A phenylalanine on one helix of the target, a YkgJ family cysteine cluster protein from Thermoprotei, lay at the meeting point of two helices of an 87-residue minibinder. All structures and binding changes described here were predicted computationally, and none was confirmed by measurement.

Target sequence: MDEDVHRITKKGLAGDTGYLRAVLSFLWNSGVPVAKYTAYALVYQYSMNILLDTAQDCSRCGGRCCREGHPVPLYPFDVDELRRNLGDDVEKKLIKVGNGYALPRPCPFQSGWRCSIHSFKPYACLCYPFATEDEQIDNMKRYNGEGLPVLSIPSDCPAAKRVYETVTSIARELKKKLLRDPAPTELLDELIRRFSSHK

Starting binder: MSSIYSAYRRALIFAFMLYLAVLLAFFMYKHGDKEEAEKLAEEFFEAFEENEEATEKFLKKLEKKIFGDSDAKDIVKAFLKYLKKYL

The two are predicted to dock like this:
Amino acid sequence: MDEDVHRITKKGLAGDTGYLRAVLSFLWNSGVPVAKYTAYALVYQYSMNILLDTAQDCSRCGGRCCREGHPVPLYPFDVDELRRNLGDDVEKKLIKVGNGYALPRPCPFQSGWRCSIHSFKPYACLCYPFATEDEQIDNMKRYNGEGLPVLSIPSDCPAAKRVYETVTSIARELKKKLLRDPAPTELLDELIRRFSSHK
Amino acid sequence: MSSIYSAYRRALIFAFMLYLAVLLAFFMYKHGDKEEAEKLAEEFFEAFEENEEATEKFLKKLEKKIFGDSDAKDIVKAFLKYLKKYL
Repeated sequence: MDEDVHRITKKGLAGDTGYLRAVLSFLWNSGVPVAKYTAYALVYQYSMNILLDTAQDCSRCGGRCCREGHPVPLYPFDVDELRRNLGDDVEKKLIKVGNGYALPRPCPFQSGWRCSIHSFKPYACLCYPFATEDEQIDNMKRYNGEGLPVLSIPSDCPAAKRVYETVTSIARELKKKLLRDPAPTELLDELIRRFSSHK
Repeated sequence: MSSIYSAYRRALIFAFMLYLAVLLAFFMYKHGDKEEAEKLAEEFFEAFEENEEATEKFLKKLEKKIFGDSDAKDIVKAFLKYLKKYL
């Protein structure tokens, strides 16, 4: 039912700015505080996934999010992508959960502190932590629709901390220029200008 | 210590957040009733504090409120139709 909404959002979070911008505009133009919150969270997550180089941060923590925690659930489209890139034998590295699959922890695709499947990460991995942290529900509940939201980040993830601080700082700079808070798409455009590699 | 239910809970939390946002966005585009949208968000948070099953039931009720007895295919069609304006 909602799988196609997630599939589209995954394309955006994985680097397709066309899909991401469309999702952001859909949520933002509604005016609903929870939708505005979600749009901002997606911009932070895109920045972590695509725009900011987190290699040094992740080398310091040793890839904790891949080693520790509960199994990571996979959508059917995630399993399909793993099969396409790694072959059908990939299922032997997964945990079967009901009619689906999950990544075990430690993740079988972690190589040192790096992810060996970085370019085809599962959806849940692309949403961590800005779009999936448990405390985000409480922050979403408190968000009144005005200004930048407060987002929860793991206290032991230096990458998330640096991304959060960097994006928030840039949003504040834009606010001074615009004399209002930037929309998620405006913030996204500025982040792309600053951090995107040339094409 | 690790629980399969905990793994499902994390995925369900994200699914609930994004899906709630999408449904309330559609509600606003269709009805424009900000007060009712805020009440619906409050009902979601109450269901979420109870458990995952109550949350799923609420989201299904919200779907029905927006689209009537239509199934989720109508929601996806509407979402894709809106996105084509930007693609």

This phenylalanine, target F26, was surrounded by side chains from binder helices 2 and 5. Helix 2 also ran across target V34, I137 and M140, while helix 1 reached target P73 and V97. Each round was built on and compared with the best design so far, termed the reference.

Round 1 combined M1I, A7V, A21K and Y29H, a large step backward in predicted binding. No reliable complex was obtained. In the reference, binder A21 sat against target V34, A35 and T38, and binder Y29 hydrogen-bonded to the backbone of target F26 and S30; the other two positions made little or no contact. Crowding by lysine or histidine's shorter reach could have been responsible.

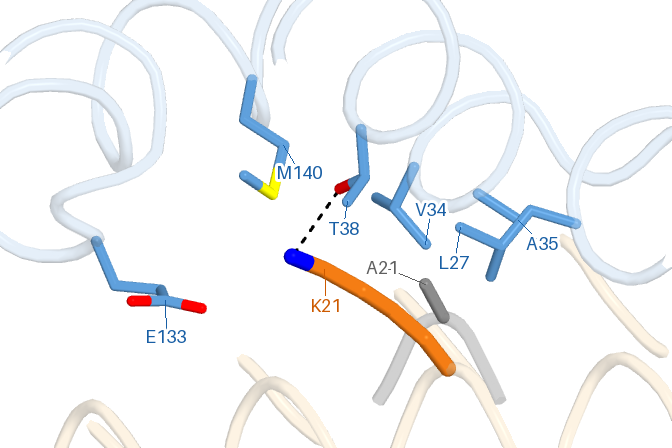
A21K beside target V34, A35 and T38, with the old side chain gray, the new one orange and target residues blue. Only one of the repeated predictions is pictured each time, with dashes for its possible hydrogen bonds; a bond that most other predictions lack is treated as absent in the text.

In round 2, the binder carrying F14Y, Y29W, F48L and E49A showed a loss of predicted affinity. Binder F14, in helix 2, had nestled among target Y123, C127, A131 and T132, whereas tyrosine contacted D134 instead, perhaps because its hydroxyl suited that largely nonpolar pocket poorly. Binder W29 lost the tyrosine's hydrogen bonds, and A49 lost a salt bridge to target K141. Binder L48 still reached target I137. The cost could not be assigned to one substitution.

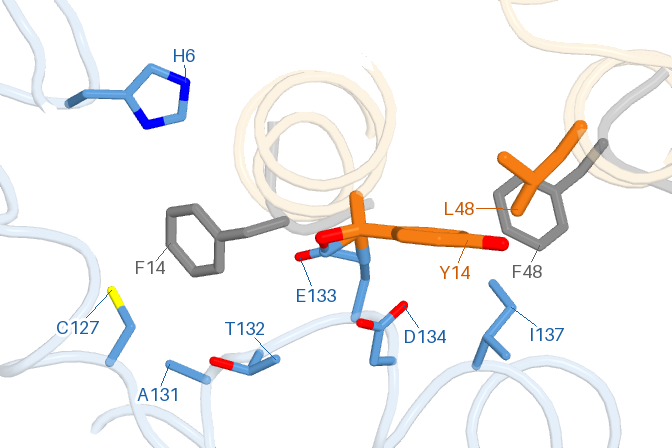
F14Y and F48L with target C127, A131, T132, D134 and I137.

Round 3 introduced F79L in helix 5 and left the predicted interaction essentially undisturbed. Leucine gave up the phenylalanine's contacts with target V5 and I8 but kept target F26, suggesting that a smaller hydrophobic group was sufficient. The reference was unchanged.

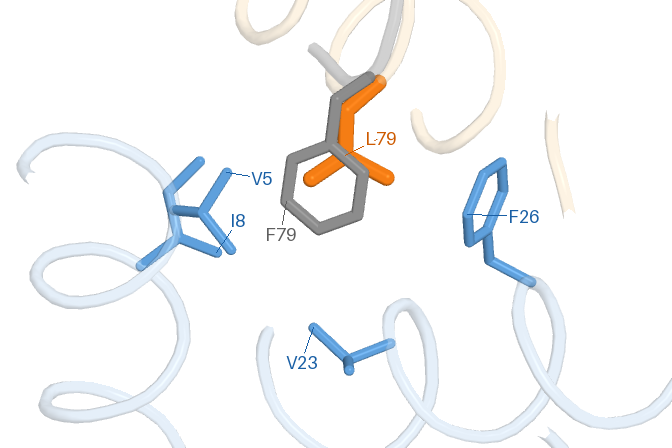
F79L with target V5, I8, V23 and F26.

In round 4, F14M, M17L, L24I and Y86L together were a step backward in modelled binding. Binder M14 no longer reached target Y123 or C127, and L17 kept target I137 but lost Q136 and M140. Binder L86, lacking a hydroxyl, lost the hydrogen bond to target N29. Added nonpolar contacts, including binder I24 with target V34, apparently did not compensate, so hydrophobicity seemed insufficient without the appropriate shape and reach.

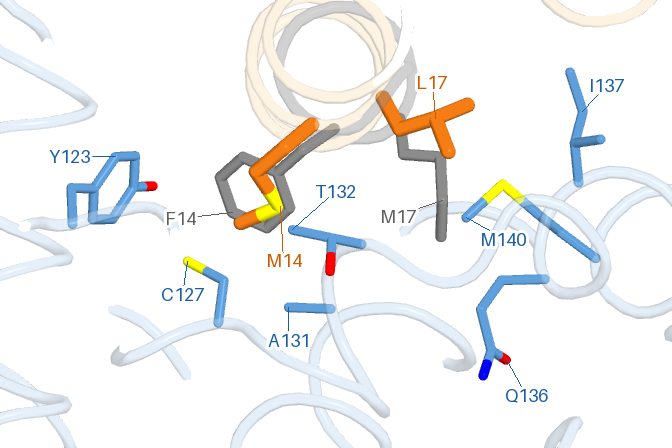
F14M and M17L with target Y123, C127, Q136, I137 and M140.

The round 5 binder, carrying L24A, E49N, E63Y and L87V, showed a large loss of predicted affinity. No dependable binding mode emerged. In the reference, binder L24 covered target V32, E49 paired with target K141, E63 touched target M1, and L87 rested on target G18 and Y19. Shortening both leucines and removing a charge pair may have weakened several edges of the interface at once.

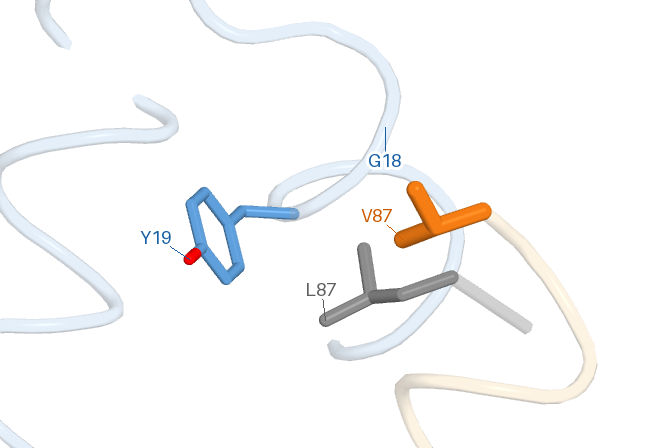
L87V beside target G18 and Y19.

In round 6, V76G in helix 5 reinforced the predicted interaction. Valine had rested against target D4, whereas glycine formed a backbone hydrogen bond to target D2. Binder I75 also hydrogen-bonded to D2 through its backbone, and binder F16 gained target M1. Removing the branched side chain probably let the main chain approach the target's acidic N-terminus, outweighing lost contacts such as binder L83 with target I8. This design became the reference.

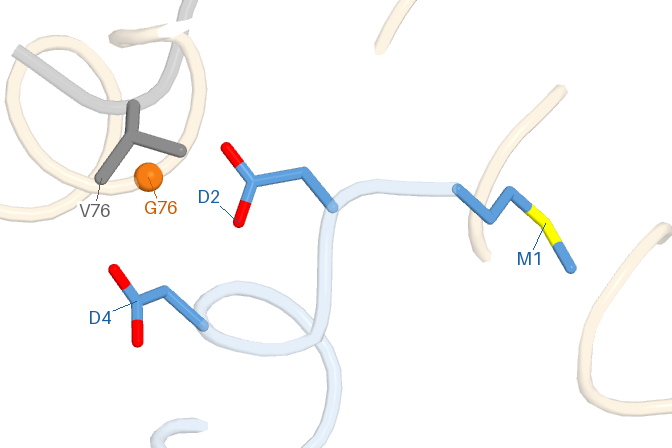
V76G with target M1, D2 and D4.

Round 7 tested I13P, which was neither a gain nor a loss in predicted binding and was not retained. Isoleucine had contacted target D134 and I137, while proline met T132. Binder L12 took over target Y123 and C127 from binder F14, which may have offset the losses. Proline is also often tolerated at the start of a helix, as here in helix 2.

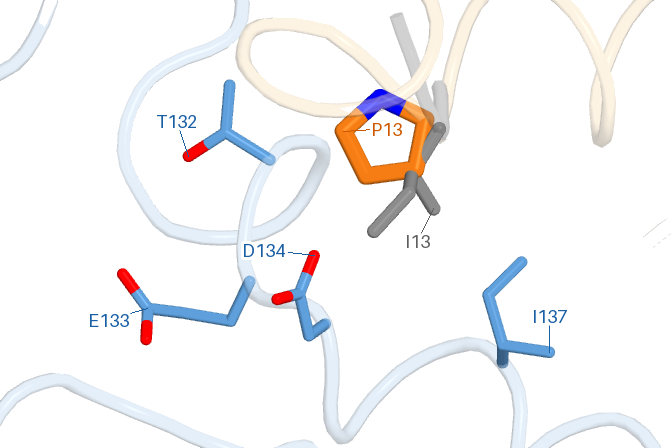
I13P with target T132, D134 and I137.

In round 8, the binder carrying I4H, F14H, F45S and L87Y showed a large loss of computed affinity. It settled in a shifted position. Binder H14 abandoned target L42, Y123, C127 and A131 for hydrogen bonds with E133 and D134. Binder S45 only grazed the surface where phenylalanine had covered target V34, I137, M140 and K141. Binder H4 remained marginal, and Y87 lost target A22. The new polar bonds seemed a poor exchange for two packed aromatic rings, although neither replacement was tested alone.

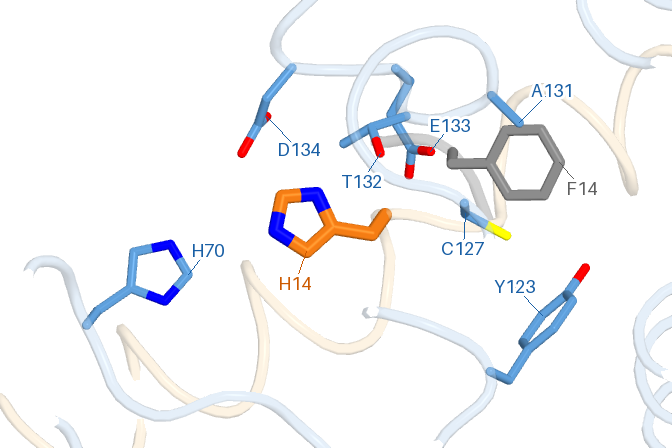
F14H with target Y123, C127, A131, E133 and D134.

Round 9 brought A7R, L20R, F26L and Y86M, which severely undermined the predicted interaction. The binder again shifted. Its R20 formed a salt bridge with target E133 in place of leucine's packing on V34, and its M86 lost target A22, S25 and the hydrogen bond to N29. Binder R7 and L26 found no stable partner. A charge over the nonpolar V34 patch may have displaced helix 2, but the contributions were not separable.

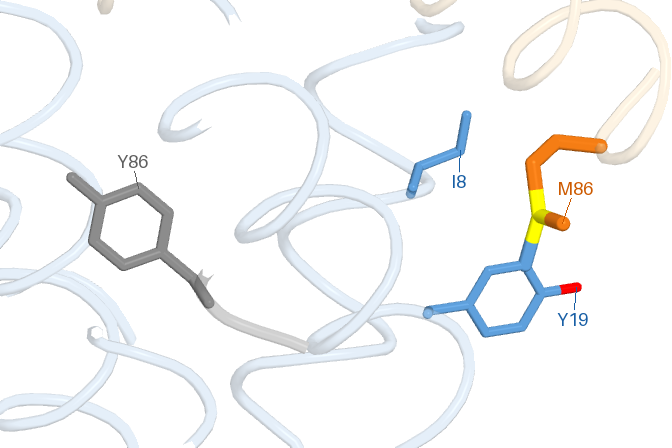
Y86M near target I8 and Y19, with the old binder laid onto the new pose.

In round 10, L12F made no appreciable difference to predicted binding. This loop position before helix 2 had lacked a stable contact, and the larger ring reached target P73, Y75, Y123 and A124. However, binder A11 lost target P73 and binder I75 lost its hydrogen bond to target D2, possibly cancelling the benefit. The reference stayed as it was.

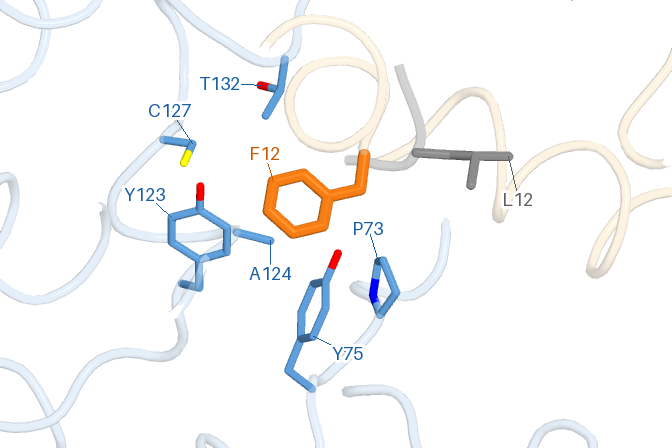
L12F with target P73, Y75, Y123 and A124.

The round 11 binder, carrying F26L alone, showed essentially no change in predicted affinity and was not kept. Leucine lay against target F26 as the binder's phenylalanine had, so ring-to-ring contact appeared unnecessary here. This substitution alone was therefore unlikely to explain round 9.

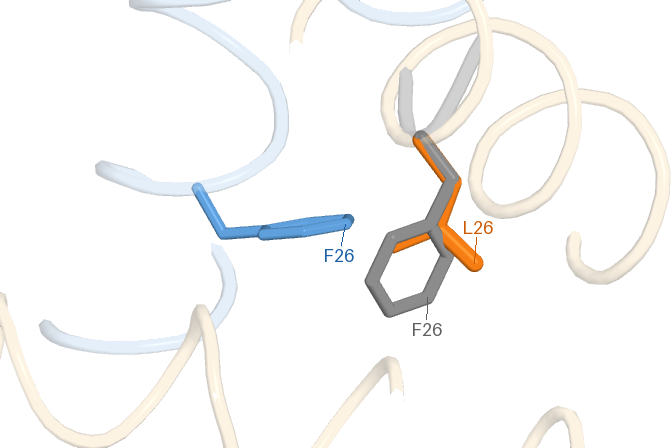
Binder F26L beside target F26.

In round 12, S6I, Y8F, M17N and F26Y greatly undermined the modelled interaction. Binder M17 had spanned target Y37, Q136, I137 and M140, but the short, polar asparagine kept only M140, a plausible though unisolated cause. Binder F8 moved from target P73 to V72, I6 made no lasting contact, and Y26 stayed on target F26.

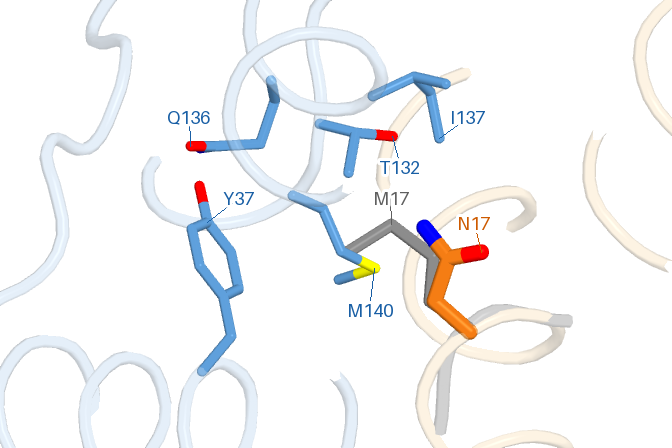
M17N with target Y37, Q136, I137 and M140.

Round 13 tested I4A in helix 1, neither a gain nor a loss in predicted binding. Isoleucine had only brushed target H70 and P71, so alanine presumably had little to lose. The reference kept I4.

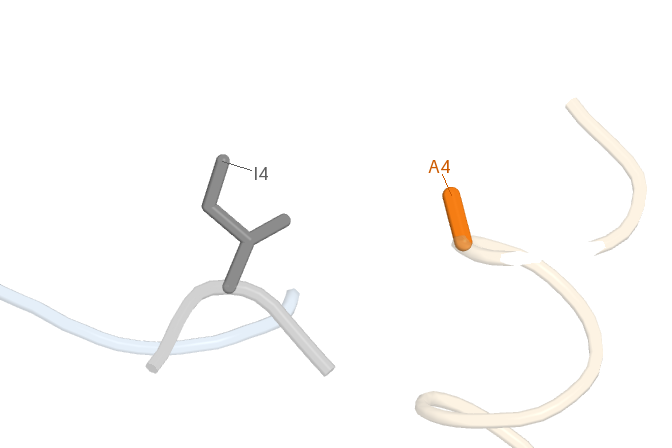
I4A, with the old binder laid onto the new pose and no target residue close enough to be drawn.

In round 14, the binder carrying A21K alone showed a large loss of predicted affinity. No credible complex was found. Alanine's methyl group had fitted against target V34, A35 and T38, in the middle of helix 2's binding face, where a long, charged side chain probably had neither room nor access to water. This substitution could by itself have accounted for round 1.

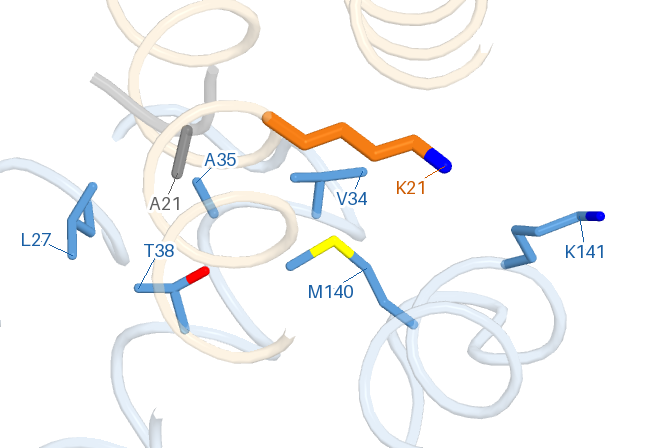
A21K with target V34, A35 and T38, the variant laid onto the earlier design's pose.

Round 15 combined A11E, L12F, A15P and A25S, which reinforced the predicted interaction. Where alanine had touched target P73, binder E11 formed a salt bridge with target R105 and hydrogen bonds to the side chain and backbone of H70. Binder F12 packed against target V72, P73 and A124. Binder P15 met target Y123, replacing alanine's faint contacts elsewhere, and S25 kept target F26 while adding a hydrogen bond to S30. Helix 1 also engaged target P73 through binder I4 and Y5. Since L12F alone had been neutral, the gain probably required at least one of the other substitutions. This design became the reference.

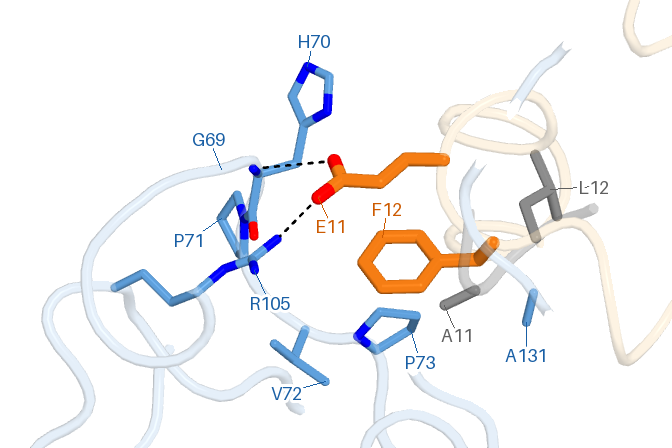
A11E and L12F with target H70, V72, P73 and R105, the old binder laid onto the new pose.

The best design overall thus carried V76G, A11E, L12F, A15P and A25S. It was predicted to bind far better than the starting binder, with a confidently modelled interface.

Final binder: MSSIYSAYRREFIFPFMLYLAVLLSFFMYKHGDKEEAEKLAEEFFEAFEENEEATEKFLKKLEKKIFGDSDAKDIGKAFLKYLKKYL

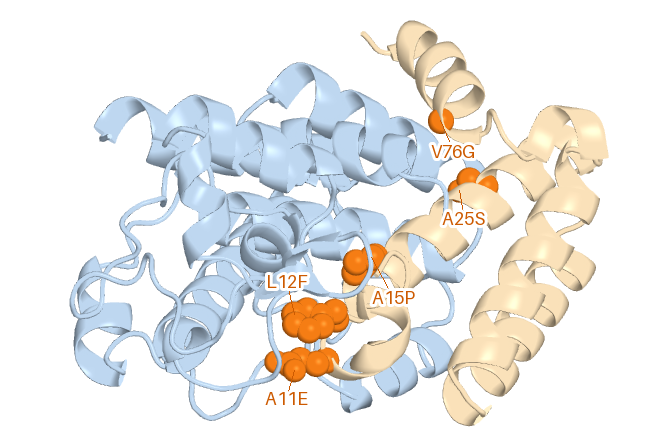
The final complex, with the target pale blue, the binder pale orange and side chains that differ from the start as orange spheres.

The predictions favored a hydrophobic core with closely matched side-chain sizes. The clearest single-substitution evidence supported a small residue at binder position 21, against target V34, A35 and T38, and glycine at 76, beside target D2. Combined substitutions pointed less directly to binder F14 in the pocket at target C127 and A131, M17 reaching target M140, and L20 and F45 covering target V34. Around target F26, either leucine or phenylalanine served at binder position 26 or 79, each tested separately.

At the rim, the favored design placed polar groups next to specific partners: binder E11 with target H70 and R105, S25 and Y29 with target S30, and Y86 with target N29. It also covered target P73 and Y123 with binder F12 and P15. The predictions argued most directly against lysine at binder position 21, and more tentatively against polar or charged residues at 14, 17, 20 and 45 and against removing the tyrosines at 29 and 86.